# Antibody Fv variants against an Apibacter DUF433 domain-containing protein

Target sequence: MNIKIKEEYISTIIGYNGSALPLGKRNNEELIILAEIAHNSNSEMLKNFFEEFPSIEEIKEFKAQDFIQKVKNVRSTKKKSQS

Starting Fv: VH: DVQLQESGPSLVKPSQTLSLTCSVTGDSVSSDFWSWIRKFPGNRLEYMGYVSDRGRTFYNPSLKSRISITRDTSKNQYYLDLNSVTTEDTATYYCANQLFDYWGQGTLVTVSA VL: DIVLTQSPATLSVTPGNSVSLSCRASQSVYNFLHWYQQKSHESPRLLIKFATTRESGIPSRFSGSGSGTDFTLSINSVETEDFGMYFCQQILLDLSTFGGGTKLEIK

Structure prediction before any mutation:
Amino acid sequence: MNIKIKEEYISTIIGYNGSALPLGKRNNEELIILAEIAHNSNSEMLKNFFEEFPSIEEIKEFKAQDFIQKVKNVRSTKKKSQS
Amino acid sequence: DVQLQESGPSLVKPSQTLSLTCSVTGDSVSSDFWSWIRKFPGNRLEYMGYVSDRGRTFYNPSLKSRISITRDTSKNQYYLDLNSVTTEDTATYYCANQLFDYWGQGTLVTVSA
Amino acid sequence: DIVLTQSPATLSVTPGNSVSLSCRASQSVYNFLHWYQQKSHESPRLLIKFATTRESGIPSRFSGSGSGTDFTLSINSVETEDFGMYFCQQILLDLSTFGGGTKLEIK
């Protein structure tokens, strides 16, 4: 899943998730947080920042894939430290 | 660099339609969300609604179907129409952009018989 | 609707002293809150955007803090030009709302 911010907003600074960064400098995890805020608030203004605003299903799918990848990374780290 | 300027009548009679224009320079009306806000006597601010970059509108439910916000991209202007006004609609009216970093100077509209 | 409650309604201060103005939201607005100064017969002047980010050209004596439901505007060493109305605004929802304001006046 590749989250894209509209070109006209990549330099727009939005303060959330503990920092104030241009939207173009936010990673996918941070942009998913913004998308969740937009869903929870049903805000057209917040949805408008996105080229293609992700559905709730797409957000859940991203989070599931991210969790699986984090579990794989933890298991890899434990194996190295035990060896 | 972006400037907004409200214009329209300063006096409107009850039951008439209040019509205001916001002229935008330094940006395109089609590239942002554009809002109307009003300030009542006694310093209470009320958000009235917006027209989006795609021409969709949002209206404050308290204004019901009395409000209409439109735009003309060729003139780079957007408009407020508030019908069936009463003295309670006496306020200073402001236009502003999506992130509220640009505001017009405001225009006082008095509703009086 | 998200209700913003500002307190105190009026704050009297001697120039040179520091003050804090409160804005409390009826539900979380995350960091989607702006602070404004408005003097008589002027448009609102954006001071702090997104709860904590000072707008360009705003003196460093102004600062914002808080997130979620509780927000504070602080003015260190109030100057005579700072007297006027102060408003908070949530911009989370399409129906943006404003607080009732705090009047900052000379003691």
């Amino acid at each position: 899943m590749n989250i894209k911010i509209k070109e006209e907003y990549i330099s727009t600074i939005i303060g959330y998730n503990g920092s104030a960064l241009p939207l173009g400098k936010r990673n996918n995890e941070e942009l998913i947080i913004l998308a969740e805020i937009a869903h929870n608030s049903n805000s057209e203004m917040l949805k408008n920042f996105f080229e293609e605003f992700p559905s709730i299903e797409e957000i859940k799918e991203f989070k599931a894939q991210d969790f699986i990848q984090k579990v794989k990374n933890v298991r890899s780290t434990k194996k190295k430290s035990q060896s | 660099d972006v400037q907004l300027q409200e214009s329209g009548p300063s006096l409107v009679k009850p039951s008439q339609t209040l019509s205001l224009t916001c002229s935008v320079t330094g940006d395109s009306v089609s590239s942002d969300f554009w809002s109307w806000i009003r300030k009542f006597p006694g310093n209470r601010l009320e958000y009235m609604g917006y027209v989006s970059d795609r021409g969709r509108t949002f209206y404050n439910p308290s204004l019901k179907s009395r409000i209409s916000i439109t735009r003309d991209t060729s003139k780079n202007q957007y408009y407020l129409d508030l019908n069936s006004v009463t003295t309670e609609d006496t306020a200073t009216y402001y236009c502003a952009n999506q992130l509220f970093d640009y505001w017009g100077q405001g225009t006082l509209v008095t509703v009086s018989a | 609707d998200i209700v913003l409650t500002q307190s105190p309604a009026t704050l009297s201060v001697t120039p040179g002293n520091s003050v804090s103005l409160s804005c409390r939201a009826s539900q979380s607005v995350y960091n989607f809150l702006h602070w404004y100064q408005q003097k008589s017969h002027e448009s609102p002047r954006l001071l702090i955007k997104f709860a904590t980010t000072r707008e360009s050209g705003i003196p460093s004596r102004f600062s914002g803090s808080g997130s979620g439901t509780d927000f504070t505007l602080s003015i260190n060493s109030v100057e005579t030009e700072d007297f006027g109305m102060y408003f908070c605004q949530q911009i989370l929802l399409d129906l943006s709302t404003f607080g009732g304001g705090t009047k900052l006046e000379i003691k």

## The site

The site on this DUF433 protein combines a strand and loop running from Ile13 to Gly18, a helical face with connecting loop from Leu34 to Phe49, and an edge formed by Lys6, Glu8 and Tyr9. All structures and binding outcomes here are computed, not measured.

H: and L: mark the antibody's heavy and light chains, each numbered sequentially rather than by an antibody scheme. Unprefixed residues belong to the target. Each variant is built on and compared with the current lead, initially the starting Fv.

## Contacts around Glu44, Met45 and Tyr16

If H:Tyr50 to Asp is tested, it should come out far behind the current lead. This CDR-H2 tyrosine only grazes Glu44, and the variant has no reliable pose. A carboxylate might repel Glu44, or the lost ring may support neighboring loops.

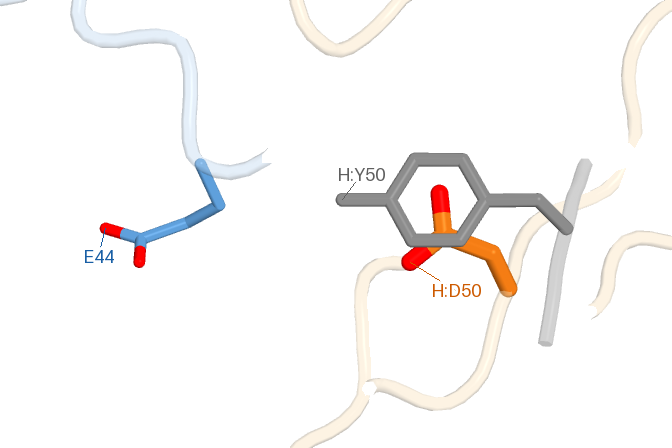
H:Tyr50 to Asp beside Glu44, with the old side chain gray, the new one orange and target residues blue. Throughout, dashed lines are the polar contacts of just the one model drawn; the description keeps to bonds found in a majority of the models.

The change L:Asn31 to Arg is predicted to underperform the lead. In CDR-L1, the asparagine lies against Gly15 and Tyr16. Arginine cannot be placed with confidence, but a long, positive side chain may be a poor partner for this stretch of target backbone.

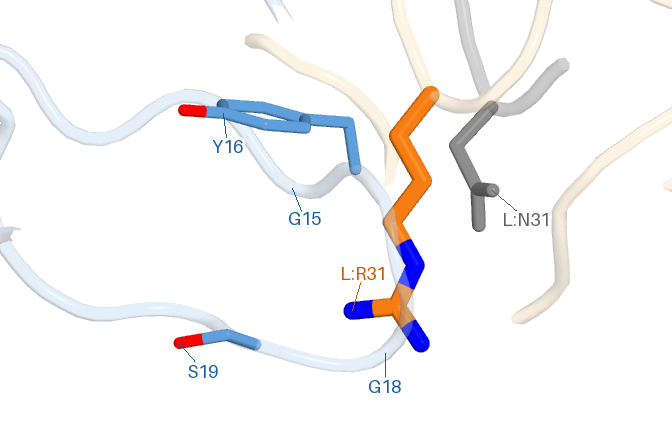
L:Asn31 to Arg with Gly15, Tyr16, Gly18 and Ser19.

For H:Tyr50 to Ile, the computed consequence is a large loss in binding. The pose is again uncertain. Since isoleucine is neutral, repulsion from Glu44 cannot explain both replacements, and a structural role for the tyrosine seems more likely.

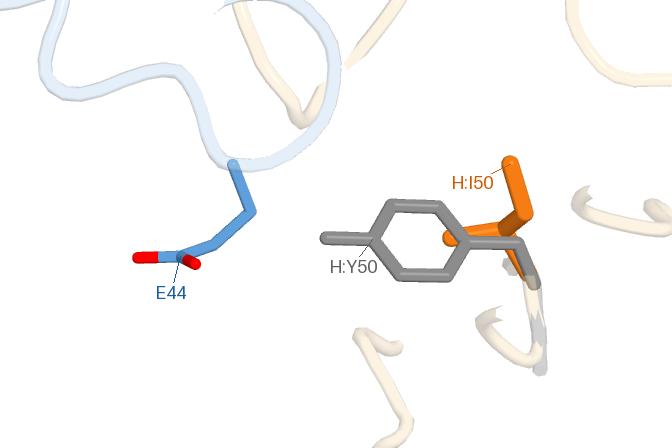
H:Tyr50 to Ile near Glu44, with the variant laid onto the earlier design's pose.

Assessed computationally, H:Gln98 to Met falls far short of the lead. This CDR-H3 glutamine rests on Met45 and hydrogen-bonds to both its backbone and Tyr9. The variant yields no dependable pose, plausibly because methionine offers similar length without the amide that makes those bonds.

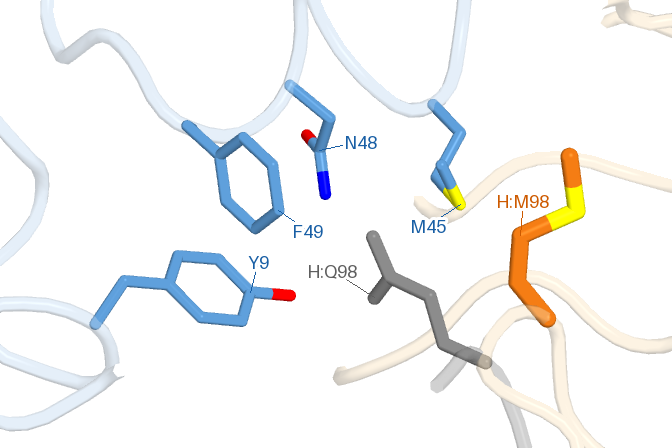
H:Gln98 to Met with Tyr9, Met45, Asn48 and Phe49.

Following H:Phe33 to His, the Fv is expected to bind much less tightly. The CDR-H1 phenyl ring covers Glu44, Met45 and Asn48. A smaller, more polar ring may fit that surface poorly, although no trustworthy pose is available to show it.

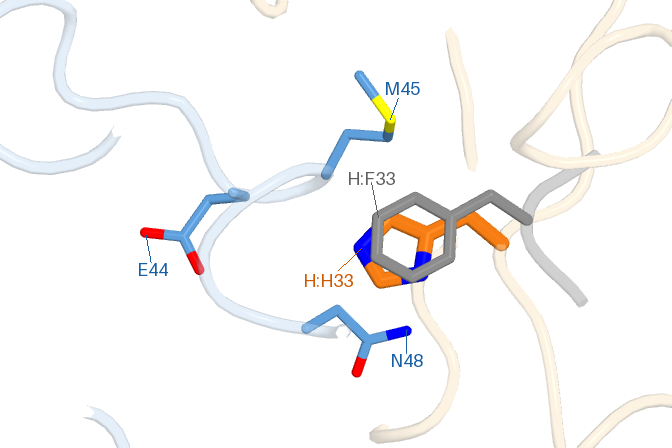
H:Phe33 to His with Glu44, Met45 and Asn48.

## The Ile14 strand and the Lys6–Tyr9 edge

With L:Phe50 to Thr installed, the Fv is predicted to be a roughly equivalent binder. Threonine keeps this CDR-L2 position's contact with Ile14 and adds a hydrogen bond to the Gly15 backbone, while L:Thr53 now meets Ile13. These additions may offset the missing ring. The lead keeps phenylalanine.

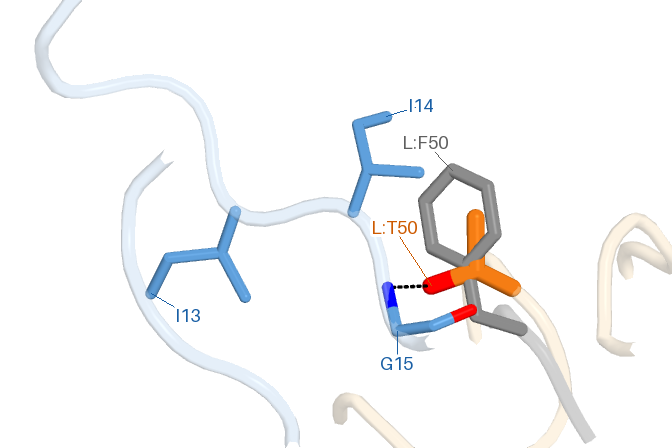
L:Phe50 to Thr with Ile13, Ile14 and Gly15.

If H:Arg54 to Lys is tested, it should finish about level with the lead. The CDR-H2 arginine has no persistent target contact, and lysine sits near the similarly charged Lys6. Exchanging positive residues at this margin seems to matter little, and the change is not adopted.

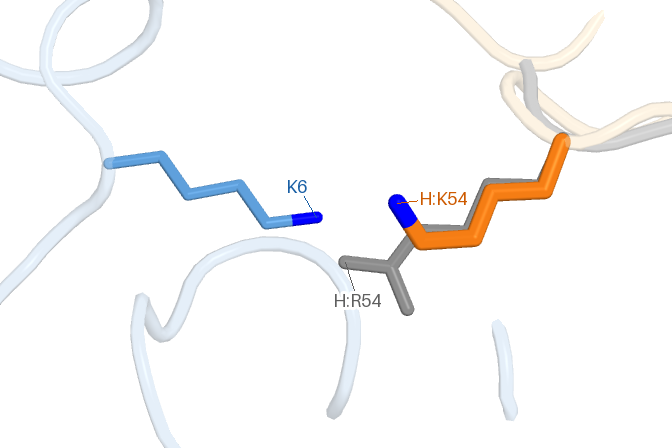
H:Arg54 to Lys near Lys6.

The change H:Ser31 to Lys is predicted to outperform the lead. Serine in CDR-H1 just brushes Tyr9, whereas lysine lightly touches Glu8 as well, and neighboring H:Asp32 gains a hydrogen bond to Tyr9. Attraction to Glu8 may contribute, though no salt bridge appears. This variant becomes the current lead.

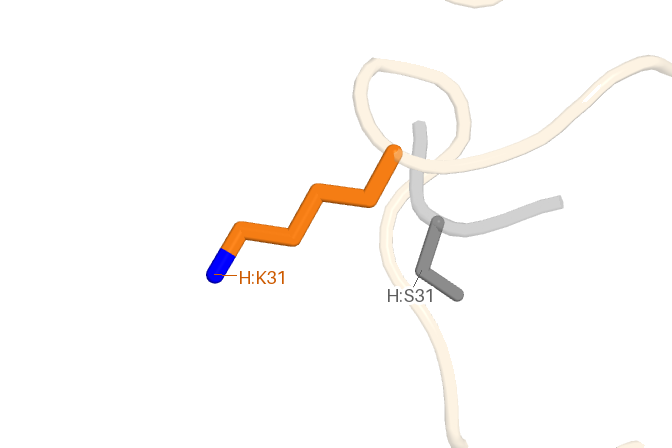
H:Ser31 to Lys, with no target residue close enough to be drawn.

For L:Asn31 to Glu, the modelled consequence is a large gain in binding. Glutamate keeps the Tyr16 contact, gives up Gly15 and hydrogen-bonds to the backbone of Asn17 and Gly18. A carboxylate is a good acceptor for backbone NH groups, which could explain why it suits this loop better than asparagine or arginine.

The heavy chain also adjusts. H:Asp53 bonds to Asn48 in place of H:Gln98, H:Leu99 trades Phe49 for Ile14, H:Arg54 approaches Lys6, and H:Asp32 loses its bond to Tyr9. The new lead carries both H:Lys31 and L:Glu31.

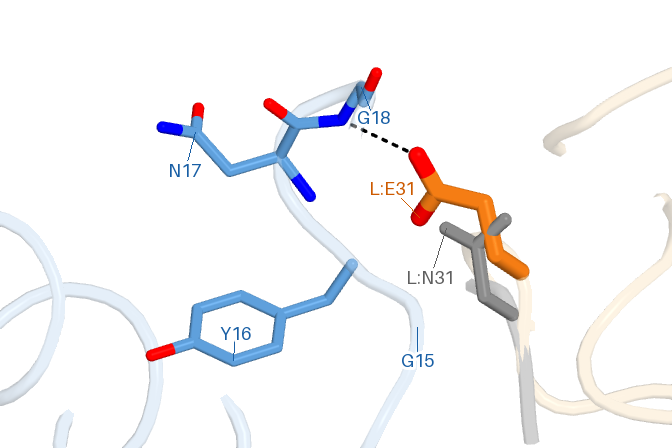
L:Asn31 to Glu with Gly15, Tyr16, Asn17 and Gly18.

## The Ser41–Asn48 face

Assessed computationally, H:Phe33 to Ala underperforms the lead. Alanine still touches Met45 but no longer reaches Glu44 or Asn48, and L:Glu31 loses both backbone bonds. The new contacts, including a salt bridge from H:Arg54 to Glu51, apparently do not compensate.

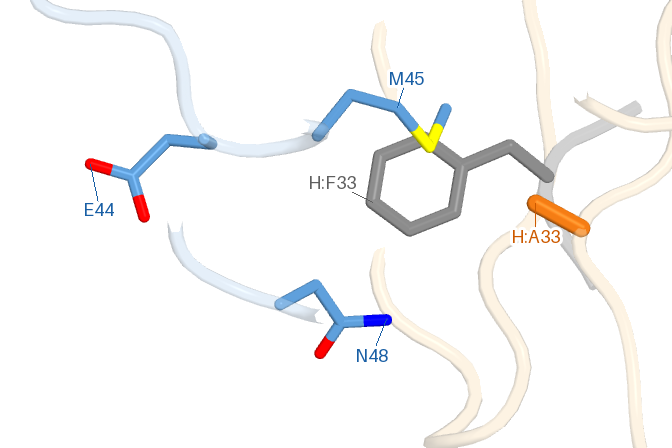
H:Phe33 to Ala with Glu44, Met45 and Asn48.

Following L:Leu93 to Thr, the Fv is expected to bind less tightly. The CDR-L3 leucine sits against Ser41, which the shorter threonine scarcely reaches. H:Leu99 also shifts from Ile14 back to Phe49, and Asn48 bonds to H:Gln98 instead of H:Asp53. Leucine's bulk may help keep the whole Fv seated.

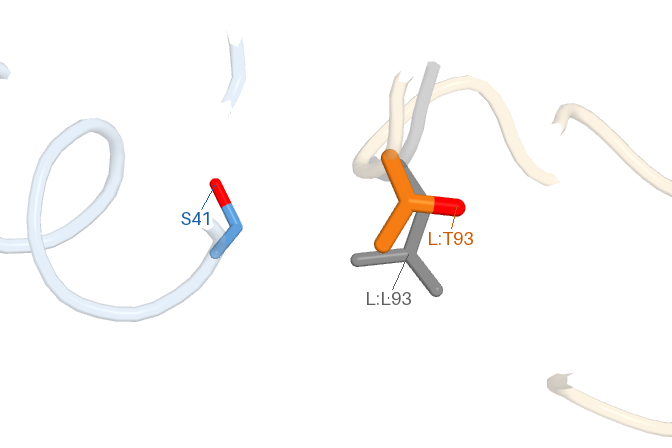
L:Leu93 to Thr beside Ser41.

With H:Phe33 to Leu installed, the Fv is predicted to be a far inferior binder. Like alanine, leucine retains only Met45. L:Glu31 loses its bond to Gly18 and L:Asp94 leaves Ser43, although H:Arg56 gains a salt bridge to Glu44. All three replacements suggest a need for a broad, nonpolar ring, but the contacts do not explain why leucine costs more than alanine.

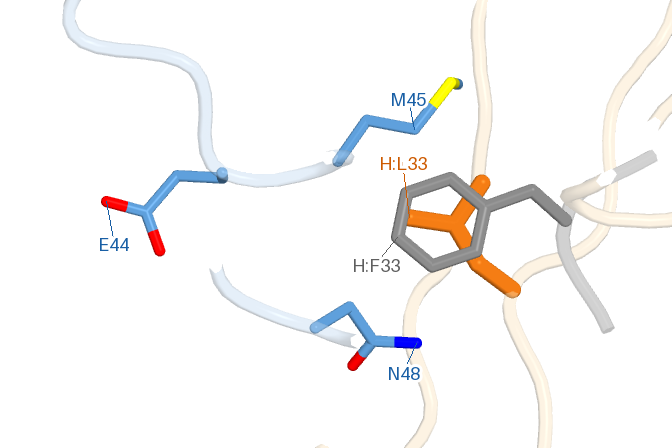
H:Phe33 to Leu with Glu44, Met45 and Asn48.

## The CDR-L2, CDR-H1 and CDR-L1 loops

If L:Phe50 to Val is tested, it should land far behind the lead. The ring now lies over both Ile14 and Gly15, and the valine variant has no well-defined pose. Valine resembles threonine in shape but lacks its hydroxyl, so it may lose packing without gaining a hydrogen bond. The two were tried on different leads, which limits the comparison.

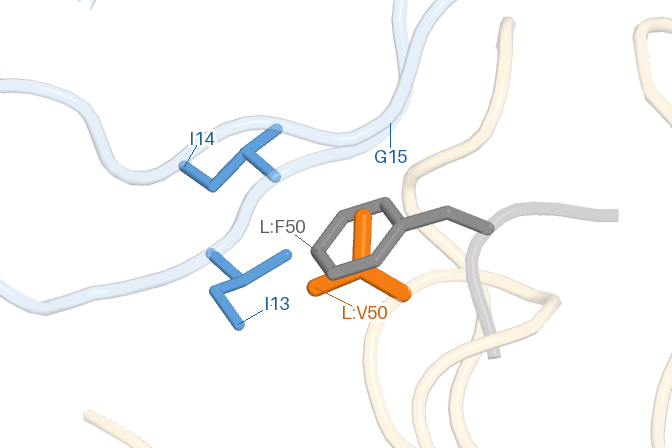
L:Phe50 to Val with Ile13, Ile14 and Gly15.

The change H:Asp32 to Gly is predicted to outperform the lead. Both residues make only glancing contact with Tyr9, so the effect is probably indirect. H:Gln98 now packs against Tyr9 and H:Arg56 forms a salt bridge with Glu44, while L:Asp94 leaves Ser43 and lies close to the negative charge of Glu44. Removing the side chain may let the heavy-chain loops settle more favorably. H:Gly32 is carried forward into the new lead.

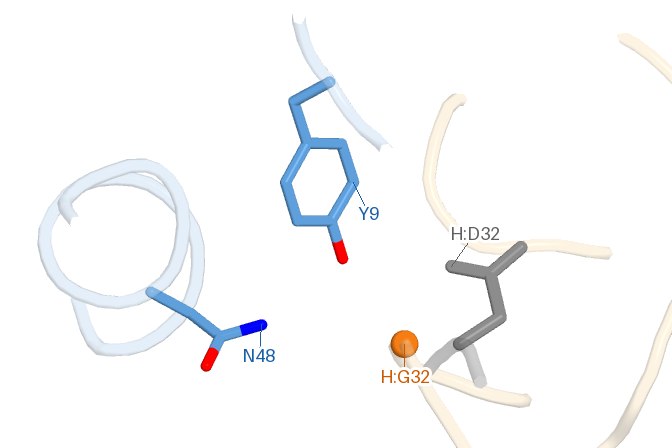
H:Asp32 to Gly with Tyr9 and Asn48.

For the reversion L:Glu31 to Asn, the computed consequence is a large loss in binding. Asparagine still touches Tyr16 but makes neither bond to Asn17 or Gly18, and H:Leu99 loses Ile14 and Met45. This supports the inference that glutamate's reach and charge anchor the loop, even with H:Gly32 present.

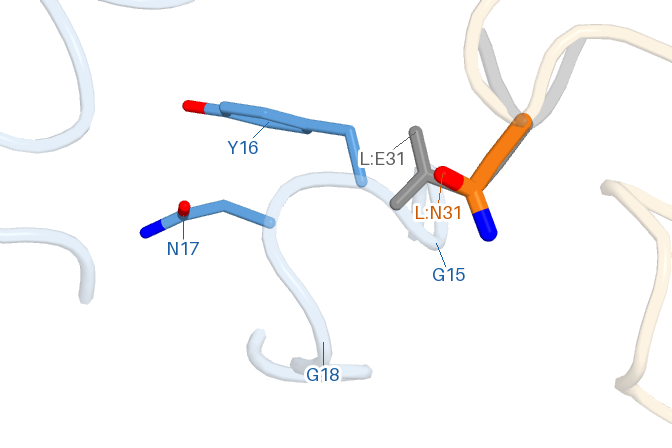
L:Glu31 to Asn with Gly15, Tyr16, Asn17 and Gly18.

Assessed computationally, L:Phe32 to Ser falls far below the lead. This CDR-L1 ring sits among Ile14, Tyr16, Ile37 and Leu46, a hydrophobic patch joining the strand to the helices. Serine makes no lasting target contact and probably leaves the patch unfilled.

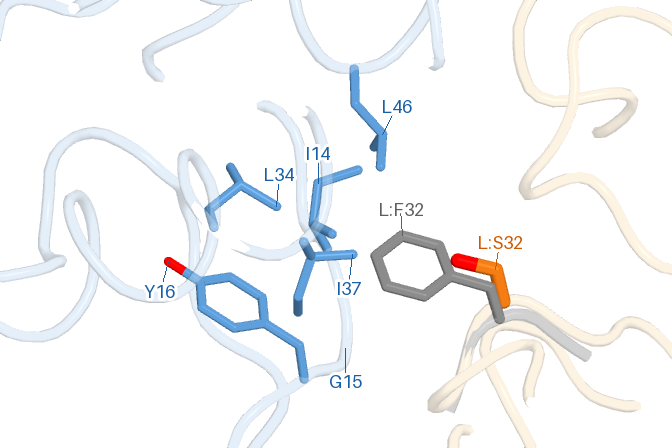
L:Phe32 to Ser with Ile14, Gly15, Tyr16, Leu34, Ile37 and Leu46.

Following L:Phe32 to Tyr, the Fv is expected to bind much less tightly. Tyrosine keeps Ile14, Ile37 and Leu46 but loses Tyr16. L:Glu31 also loses both backbone bonds, and H:Leu99 leaves Met45. The added hydroxyl may fit poorly in the nonpolar patch and displace the loop.

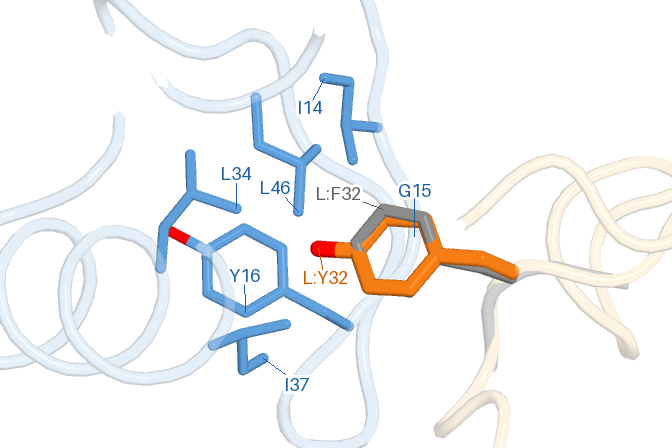
L:Phe32 to Tyr with Ile14, Gly15, Tyr16, Leu34, Ile37 and Leu46.

## The resulting interface

The best design combines H:Ser31 to Lys, H:Asp32 to Gly and L:Asn31 to Glu. It has a confidently modelled interface and is predicted to bind far better than the starting Fv.

Final Fv: VH: DVQLQESGPSLVKPSQTLSLTCSVTGDSVSKGFWSWIRKFPGNRLEYMGYVSDRGRTFYNPSLKSRISITRDTSKNQYYLDLNSVTTEDTATYYCANQLFDYWGQGTLVTVSA VL: DIVLTQSPATLSVTPGNSVSLSCRASQSVYEFLHWYQQKSHESPRLLIKFATTRESGIPSRFSGSGSGTDFTLSINSVETEDFGMYFCQQILLDLSTFGGGTKLEIK

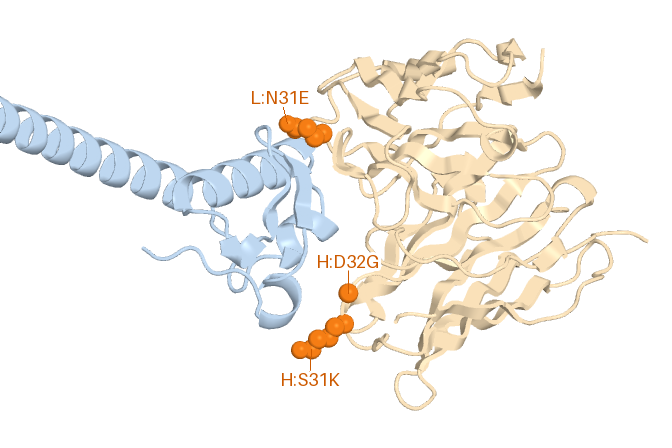
The whole final complex, with the target pale blue, the Fv pale orange and side chains that differ from the start shown as orange spheres.

## What the target favors

The predictions favor phenylalanine at L:32 to fill the Ile14, Tyr16, Ile37 and Leu46 patch, with glutamate beside it at L:31 to bond to the Asn17–Gly18 backbone. On the helical side, they favor the ring of H:Phe33 across Glu44, Met45 and Asn48, the amide of H:Gln98 at Tyr9, and the bulk of L:Leu93 at Ser41. H:Tyr50 is worth keeping despite its slight contact. Near Tyr9, lysine at H:31 and glycine at H:32 are preferred. L:50 is best left as phenylalanine, although threonine is tolerated in the starting Fv, and H:54 accepts arginine or lysine there.

The predictions disfavor arginine or asparagine at L:31, a small or hydroxyl-bearing residue at L:32, valine at L:50, methionine at H:98, threonine at L:93, and each tested replacement of H:Phe33 or H:Tyr50. A new salt bridge should not be expected to make up for lost ring packing and backbone hydrogen bonds.